# Substitutions in a minibinder against ThiS

The target is the thiamine biosynthesis protein ThiS from Marinomonas piezotolerans.

Target sequence: MIRKLLQDHYSKPFSKEHAMQLSVNDELIQSEHNLLGDLIETVVPREQRVAVAVNQQIVPRSQWSKHVLKDNDRIDIFESIAGG

Starting minibinder: QPAPPPPSPAELRDVLAEAMDIFPYNIRRMLRQALRAPPPPPPKKKKKKRKRRRRRLRRLLRRMFRGLPPRDRRRLLRMLEILFNQMEQYLNQ

Folding the sequences together gives this model.
């Protein structure tokens, strides 16, 4: 699910200016968002429960709106493991 | 540059709660039980106790992963690796 949203959002040819390179679930993307919370809103459906790690550190949900992303950050988004 | 400060107890609690939330209930129960291993008697050999705990955890992980597709299994292992590393940072003061 998250992989498809990444492809839908970030695979289009568009301007590369002012974008940072991020690794999200082992896929390189160009993102214009510098806050973790904004990135998550873009790639994760609103009702999907996820855990998020940046550079091998889980970032609690209360910190997402304040977490500033850096170029080449590694982001792991883990969806809830449920049937369907 | 100095190392980043270790997480606070409240941050670690939030991290643990968020990590556990992505597992189904039966798996969360098994993992919680494995992480809270029964209080040991004062052991003479900590290394042997760590081996038993690791074997018990490995057995539980095999049960958790039994019906999961390989992609889900890989992602679960990655989550657990991150969680355990973060917990080690906390325990190192």
């Amino acid at each position: 699910m998250i992989r498809k949203l990444l492809q839908d959002h970030y695979s289009k040819p568009f301007s590369k200016e002012h974008a940072m390179q991020l690794s999200v679930n082992d896929e390189l993307i160009q993102s214009e968002h510098n806050l973790l919370g904004d990135l998550i809103e873009t790639v994760v459906p609103r009702e999907q429960r996820v855990a998020v790690a940046v550079n091998q550190q889980i970032v609690p949900r209360s910190q997402w709106s304040k977490h500033v992303l850096k170029d080449n950050d590694r982001i792991d988004i883990f969806e809830s493991i449920a049937g369907g | 540059q100095p190392a980043p400060p270790p997480p606070s107890p409240a941050e670690l609690r939030d991290v643990l709660a968020e990590a556990m939330d992505i597992f189904p209930y039966n798996i969360r129960r098994m993992l919680r039980q494995a992480l809270r291993a029964p209080p040991p008697p004062p052991p003479k050999k900590k290394k042997k106790k760590r081996k038993r705990r690791r074997r018990r955890l490995r057995r539980l992980l095999r049960r958790m992963f039994r019906g999961l597709p390989p992609r889900d299994r890989r992602r679960l292992l990655r989550m657990l690796e991150i969680l355990f590393n973060q917990m080690e940072q906390y325990l190192n003061q």

All structures and binding effects here, however plausible, are computed rather than measured.

## Step 1: Asp14Glu

Asp14Glu is predicted to be neutral. In the binder's first helix, Asp14 rests against target Pro60. The longer glutamate keeps that contact and reaches a hydrogen bond with target Ser62, while binder Gln89 loses its bond to target Gln57. Gain and loss may cancel, and the starting design remains the incumbent.

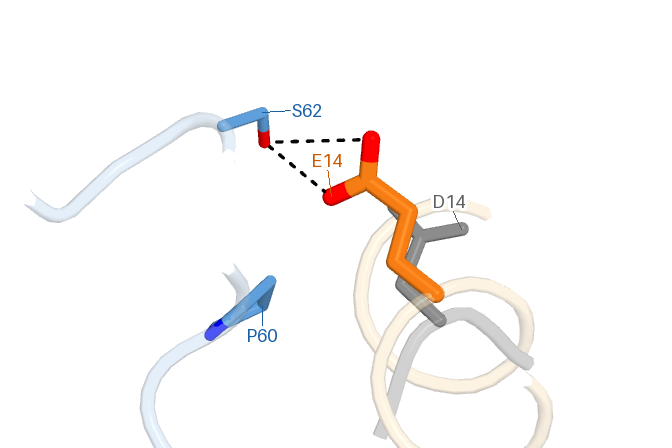
Asp14Glu beside target Pro60 and Ser62, with the old side chain in gray, the new one in orange and target residues in blue. Here and below, any dashes link polar atoms that lie close in one sampled model; the discussion ignores those that don't recur across predictions.

## Step 2: Leu16Ile

The predicted effect of Leu16Ile is negligible. Neither isomer at this first-helix position makes lasting contact with the target. Binder Ile82 lets go of target Gln57, apparently at little cost, and the incumbent stays.

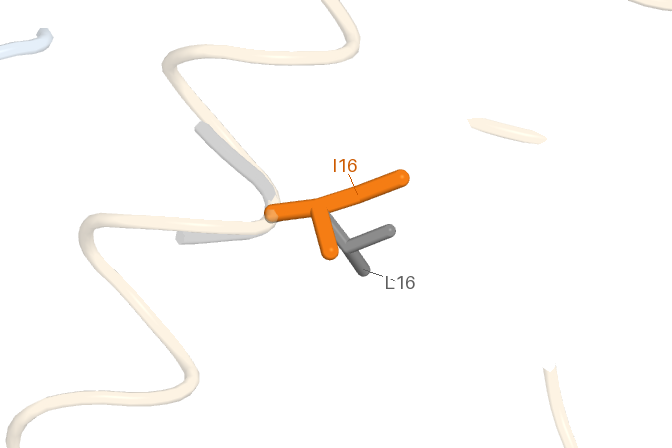
Leu16Ile, with no target residue near enough to show.

## Step 3: Phe23Trp/Pro24Ser/Arg75Trp

Phe23Trp/Pro24Ser/Arg75Trp is computed to be strongly unfavorable and is dropped. The variant cannot be placed reliably on the target. In the incumbent, loop residue Phe23 has no persistent target contact, but Pro24 touches target Ile81. Arg75, in the fourth helix, hydrogen-bonds to target Asn25 and the Ile77 backbone while lying against Phe78. Tryptophan would struggle to reproduce those bonds and serine could loosen the loop, though the blame cannot be divided among the substitutions.

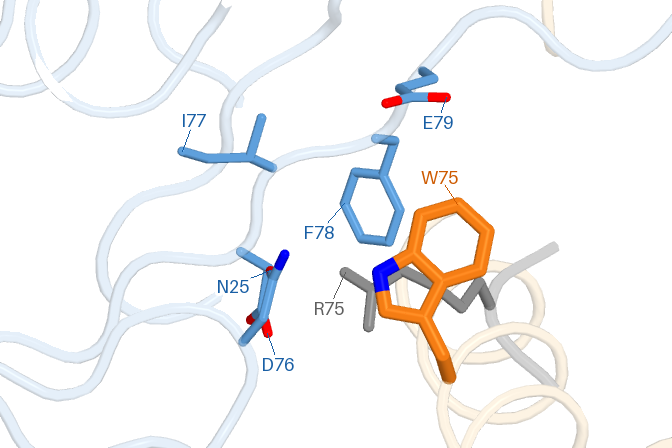
Arg75Trp with target Asn25, Asp76, Ile77, Phe78 and Glu79.

## Step 4: Glu18Asp

With Glu18Asp, predicted binding is essentially unchanged. Glu18, in the first helix, touches target Pro60 and Arg61 and hydrogen-bonds to the Arg61 backbone. The shorter aspartate gives up packing against Arg61 but keeps the rest, which suggests that this packing matters little. The incumbent retains glutamate.

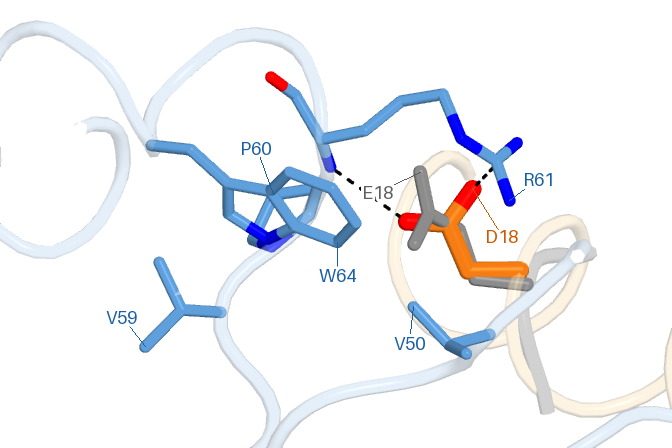
Glu18Asp with target Val50, Val59, Pro60, Arg61 and Trp64.

## Step 5: Gln86Arg

Gln86Arg gives a far poorer predicted binder and is discarded. From the fourth helix, Gln86 nestles against target Gln57 and Ile58 and hydrogen-bonds to the Ile58 backbone. With arginine, no dependable binding arrangement emerges. A neutral amide can both donate and accept hydrogen bonds, and the longer, charged, donor-only arginine probably fits this site badly.

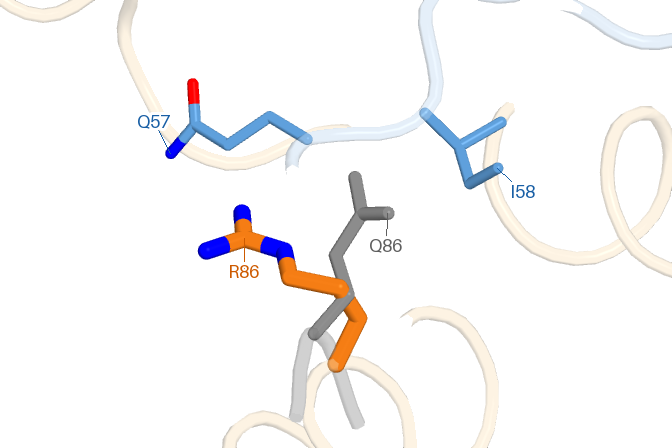
Gln86Arg next to target Gln57 and Ile58.

## Step 6: Arg78Asn/Ile82Phe/Gln86Glu

For Arg78Asn/Ile82Phe/Gln86Glu, the predicted effect is strongly negative. The binder's position becomes uncertain, and the incumbent stands. All three sites lie along the fourth helix. Arg78 forms salt bridges with target Asp26 and Asp76, which asparagine cannot do. Ile82 fits among target Ala53, Gln56, Gln57, Ile58 and Phe78, where a phenyl ring may be too bulky. Glutamate at 86 trades the amide beside the target backbone for a charge. Any of these could be responsible.

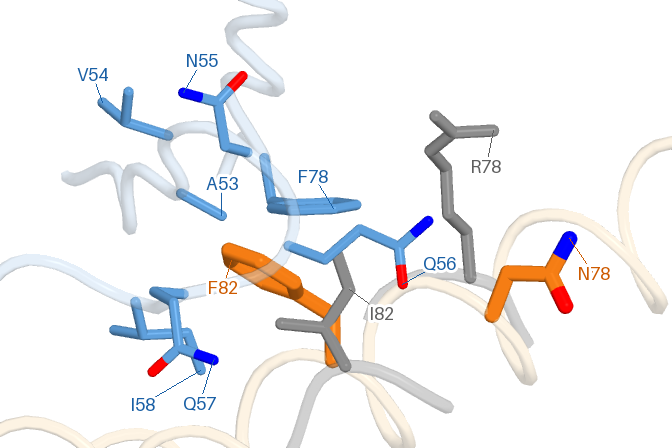
Ile82Phe and Arg78Asn overlaid on the incumbent's pose, with target residues including Ala53, Gln56, Ile58 and Phe78.

## Step 7: Arg78Ser

Arg78Ser is predicted to be deleterious and is not kept. Arginine bridges target Asp26 and Asp76 and lies along Phe78, whereas serine only grazes Phe78. Binder Asp14 and Glu18 also lose touch with target Pro60, and binder Arg75 with target Phe78. The long, positive side chain therefore seems to steady the wider interface, despite the like charge of target Arg74 nearby.

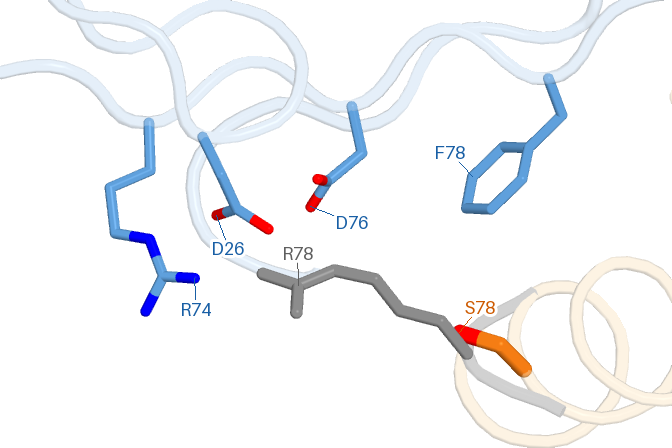
Arg78Ser with target Asp26, Arg74, Asp76 and Phe78.

## Step 8: Asp14Tyr/Ile22Gly/Met79Val

Asp14Tyr/Ile22Gly/Met79Val is a much poorer predicted binder, with no trustworthy placement, so it is set aside. At the end of the first helix, Ile22 contacts target Val50, Ala51, Phe78, Glu79 and Ser80, and its backbone hydrogen-bonds to that of target Ile81. Glycine removes that side chain altogether and is an obvious suspect. However, valine also shortens the reach of Met79 toward target Ile58 and Phe78, and tyrosine adds bulk beside target Pro60, so no single cause is established.

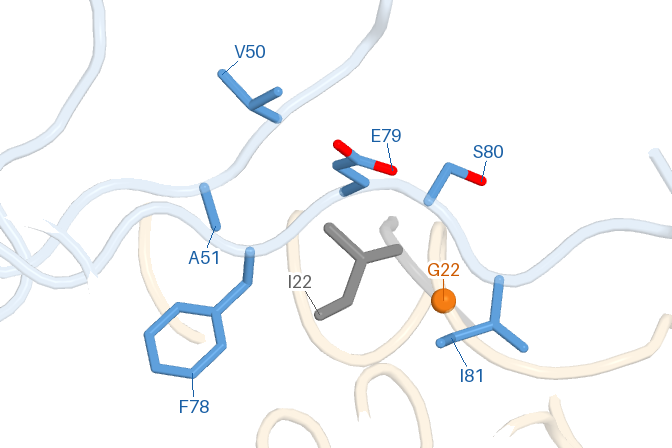
Ile22Gly overlaid on the incumbent's pose, with target Val50, Ala51, Phe78, Glu79, Ser80 and Ile81.

## Step 9: Phe23His

Phe23His is computed to be highly unfavorable and is rejected. Phe23 has no lasting hold on the target, yet with histidine the binder no longer docks convincingly, so direct contacts cannot explain the result. The nonpolar ring may support the binder's own fold, positioning its neighbors Ile22 and Pro24.

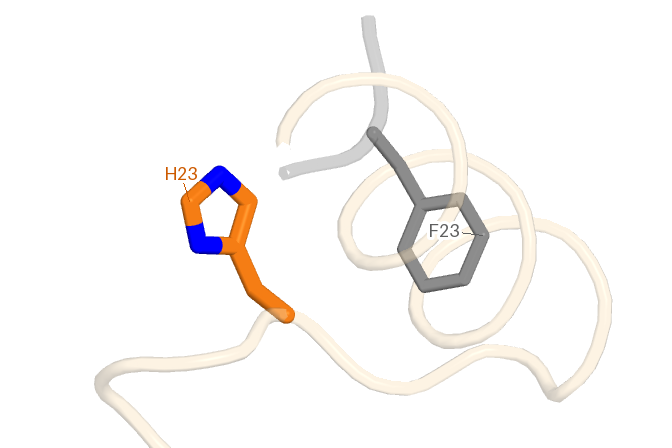
Phe23His overlaid on the incumbent's pose, with no target residue close by.

## Step 10: Ser8Thr

The predicted effect of Ser8Thr is negative, and serine stays. Ser8 sits in the loop before the first helix, without stable target contact, and the threonine variant's placement is doubtful. The contacts offer no explanation.

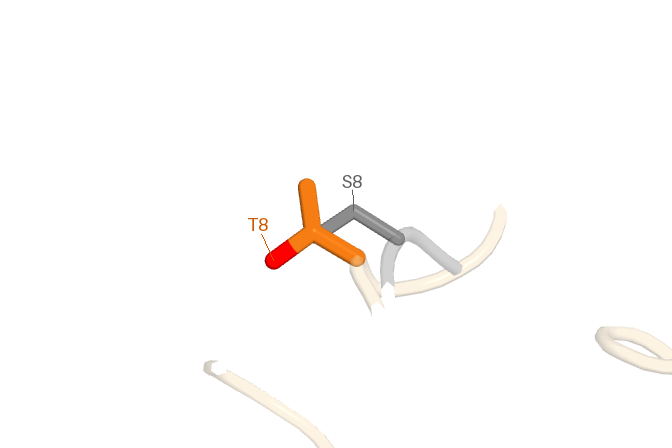
Ser8Thr, with no target residue within drawing distance.

## Step 11: Met79Leu

Met79Leu is predicted to be beneficial and becomes the incumbent. Like methionine, leucine at this fourth-helix site meets target Ile58 and Phe78. Nothing new is contacted, and binder Pro24 and Ile82 actually lose touch with target Ile81 and Ala53, respectively. The gain may come from a branched, less flexible side chain fitting the same hydrophobic patch more snugly.

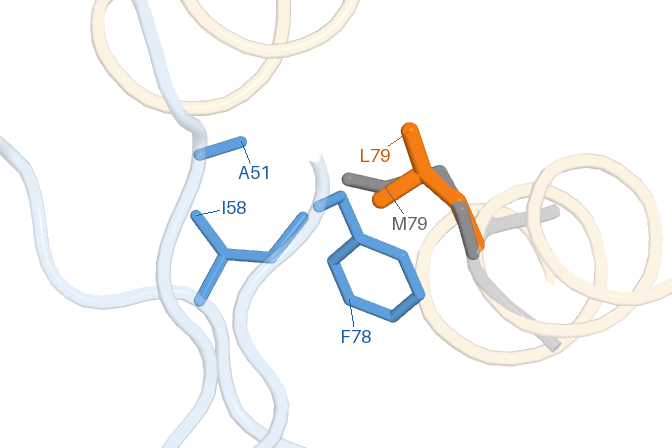
Met79Leu with target Ala51, Ile58 and Phe78.

## Step 12: Glu11Ser

Glu11Ser is predicted to be neutral, leaving the incumbent as it is. Early in the first helix, Glu11 only brushes target Pro60 and Gln63, and serine makes no sustained contact. The glutamate appears to contribute little.

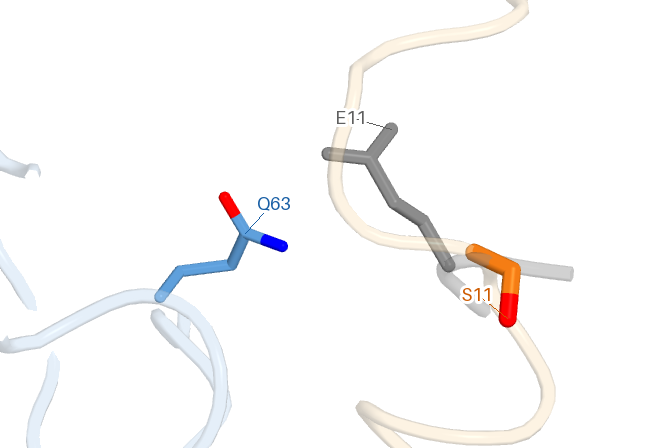
Glu11Ser near target Gln63.

## Step 13: Pro7Ile/Glu11Ser/Asp21Ala

Pro7Ile/Glu11Ser/Asp21Ala is a better predicted binder, and all three substitutions join Leu79 in the incumbent. Loop position 7 has no regular target contact before or after, and Ser11 just skims target Pro60. In the first helix, Ala21 still touches target Arg49 but loses aspartate's salt bridge to it. Binder Glu18 also drops its hydrogen bond to the target Arg61 backbone.

These contacts do not explain the gain. Since Glu11Ser alone changes little, the other substitutions or the combination probably matter. One possibility is that alanine's helix preference outweighs the lost salt bridge.

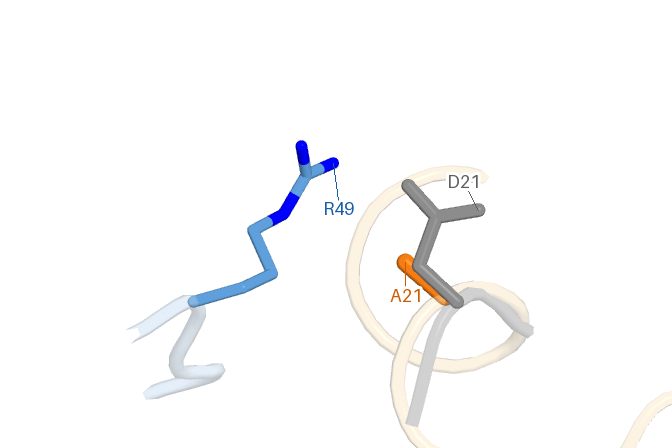
Asp21Ala beside target Arg49.

## Step 14: Met30Val

Met30Val is computed to be favorable and is carried into the incumbent. Neither residue at this second-helix position engages the target consistently. The effect is presumably indirect, perhaps through packing within the binder.

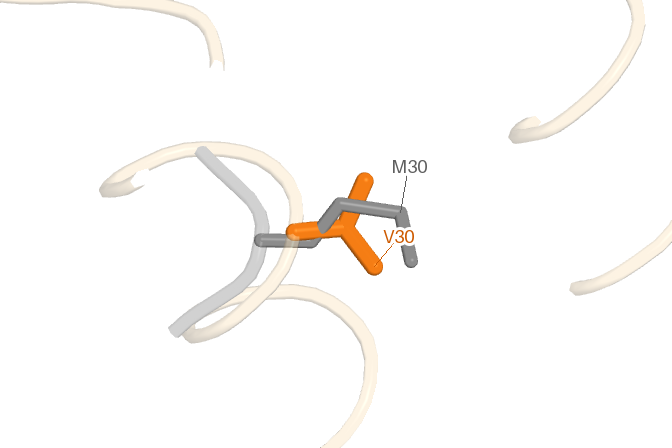
Met30Val, with no target residue in range.

## Step 15: Glu18Tyr/Arg75Ala/Arg78Lys

Glu18Tyr/Arg75Ala/Arg78Lys is predicted to be severely deleterious. It yields no reliable complex and is abandoned. In the incumbent, Glu18 again bonds to the target Arg61 backbone, and Arg75 now has a salt bridge to target Asp76 alongside its hydrogen bonds. Tyrosine replaces the carboxylate with a bulky ring, and alanine can make none of Arg75's polar side-chain contacts. Lysine keeps the charge at 78 but may span target Asp26 and Asp76 less well. Their separate effects are unknown.

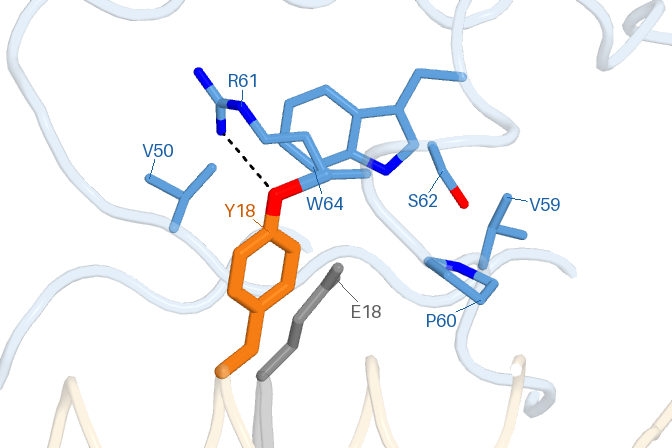
Glu18Tyr with target Val50, Val59, Pro60, Arg61, Ser62 and Trp64.

## Step 16: Ala19Met

Ala19Met makes a poorer predicted binder and is not adopted. From the first helix, Ala19 lightly touches target Ala51 and Ile58. Methionine presses against Ile58, and the backbone of binder Ala21 gains a hydrogen bond to target Ser80. However, binder Ile22 loses target Phe78, and binder Arg75 loses its salt bridge to target Asp76. The extra bulk seems to displace more useful contacts.

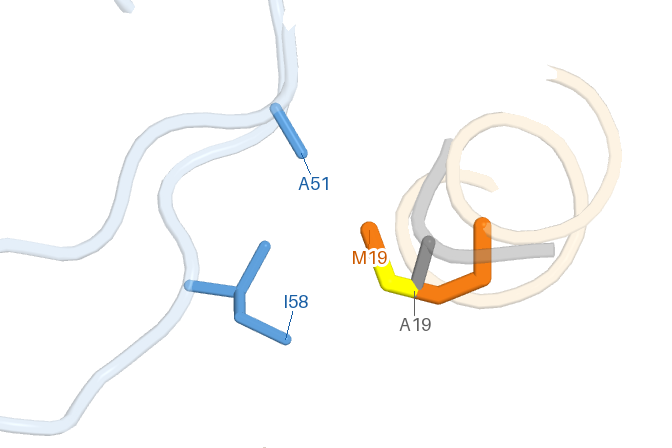
Ala19Met with target Ala51 and Ile58.

## The resulting design

The best design is the incumbent from step 14, carrying Pro7Ile/Glu11Ser/Asp21Ala/Met30Val/Met79Leu. It is a far better predicted binder than the start, and its interface is modelled with confidence.

Final sequence: QPAPPPISPASLRDVLAEAMAIFPYNIRRVLRQALRAPPPPPPKKKKKKRKRRRRRLRRLLRRMFRGLPPRDRRRLLRLLEILFNQMEQYLNQ

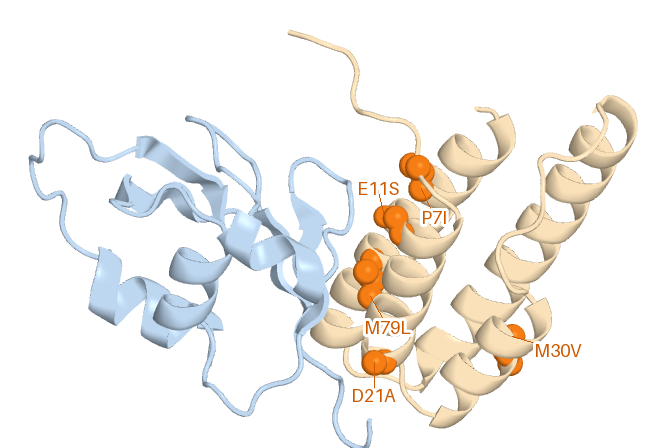
The final complex, with the target in pale blue, the binder in pale orange and side chains that differ from the start as orange spheres.

## What this target wants from a binder

The predictions favor aliphatic side chains over the target's hydrophobic patch around Ile58 and Phe78. Binder Val15, Ile22, Leu79, Ile82 and Leu83 cover it, with leucine preferred to methionine at 79 and alanine to methionine at 19. Binder Pro24, Asp72 and Leu76 meet target Ile81.

Around that patch, the models favor specific polar partners. Binder Arg78 pairs with target Asp26 and Asp76, and binder Gln86 bonds to the target Ile58 backbone. Arg75 also looks worth keeping for its bonds to target Asn25, Asp76 and Ile77, although it is only changed in combination. Either acidic residue serves at binder positions 14 and 18, and the charges at 11 and 21 appear dispensable.

The predictions argue against serine at 78, arginine at 86 and added bulk at 19. They also favor keeping Phe23 and Ser8, and valine over methionine at 30, even though none of these binder positions has lasting contact with the target.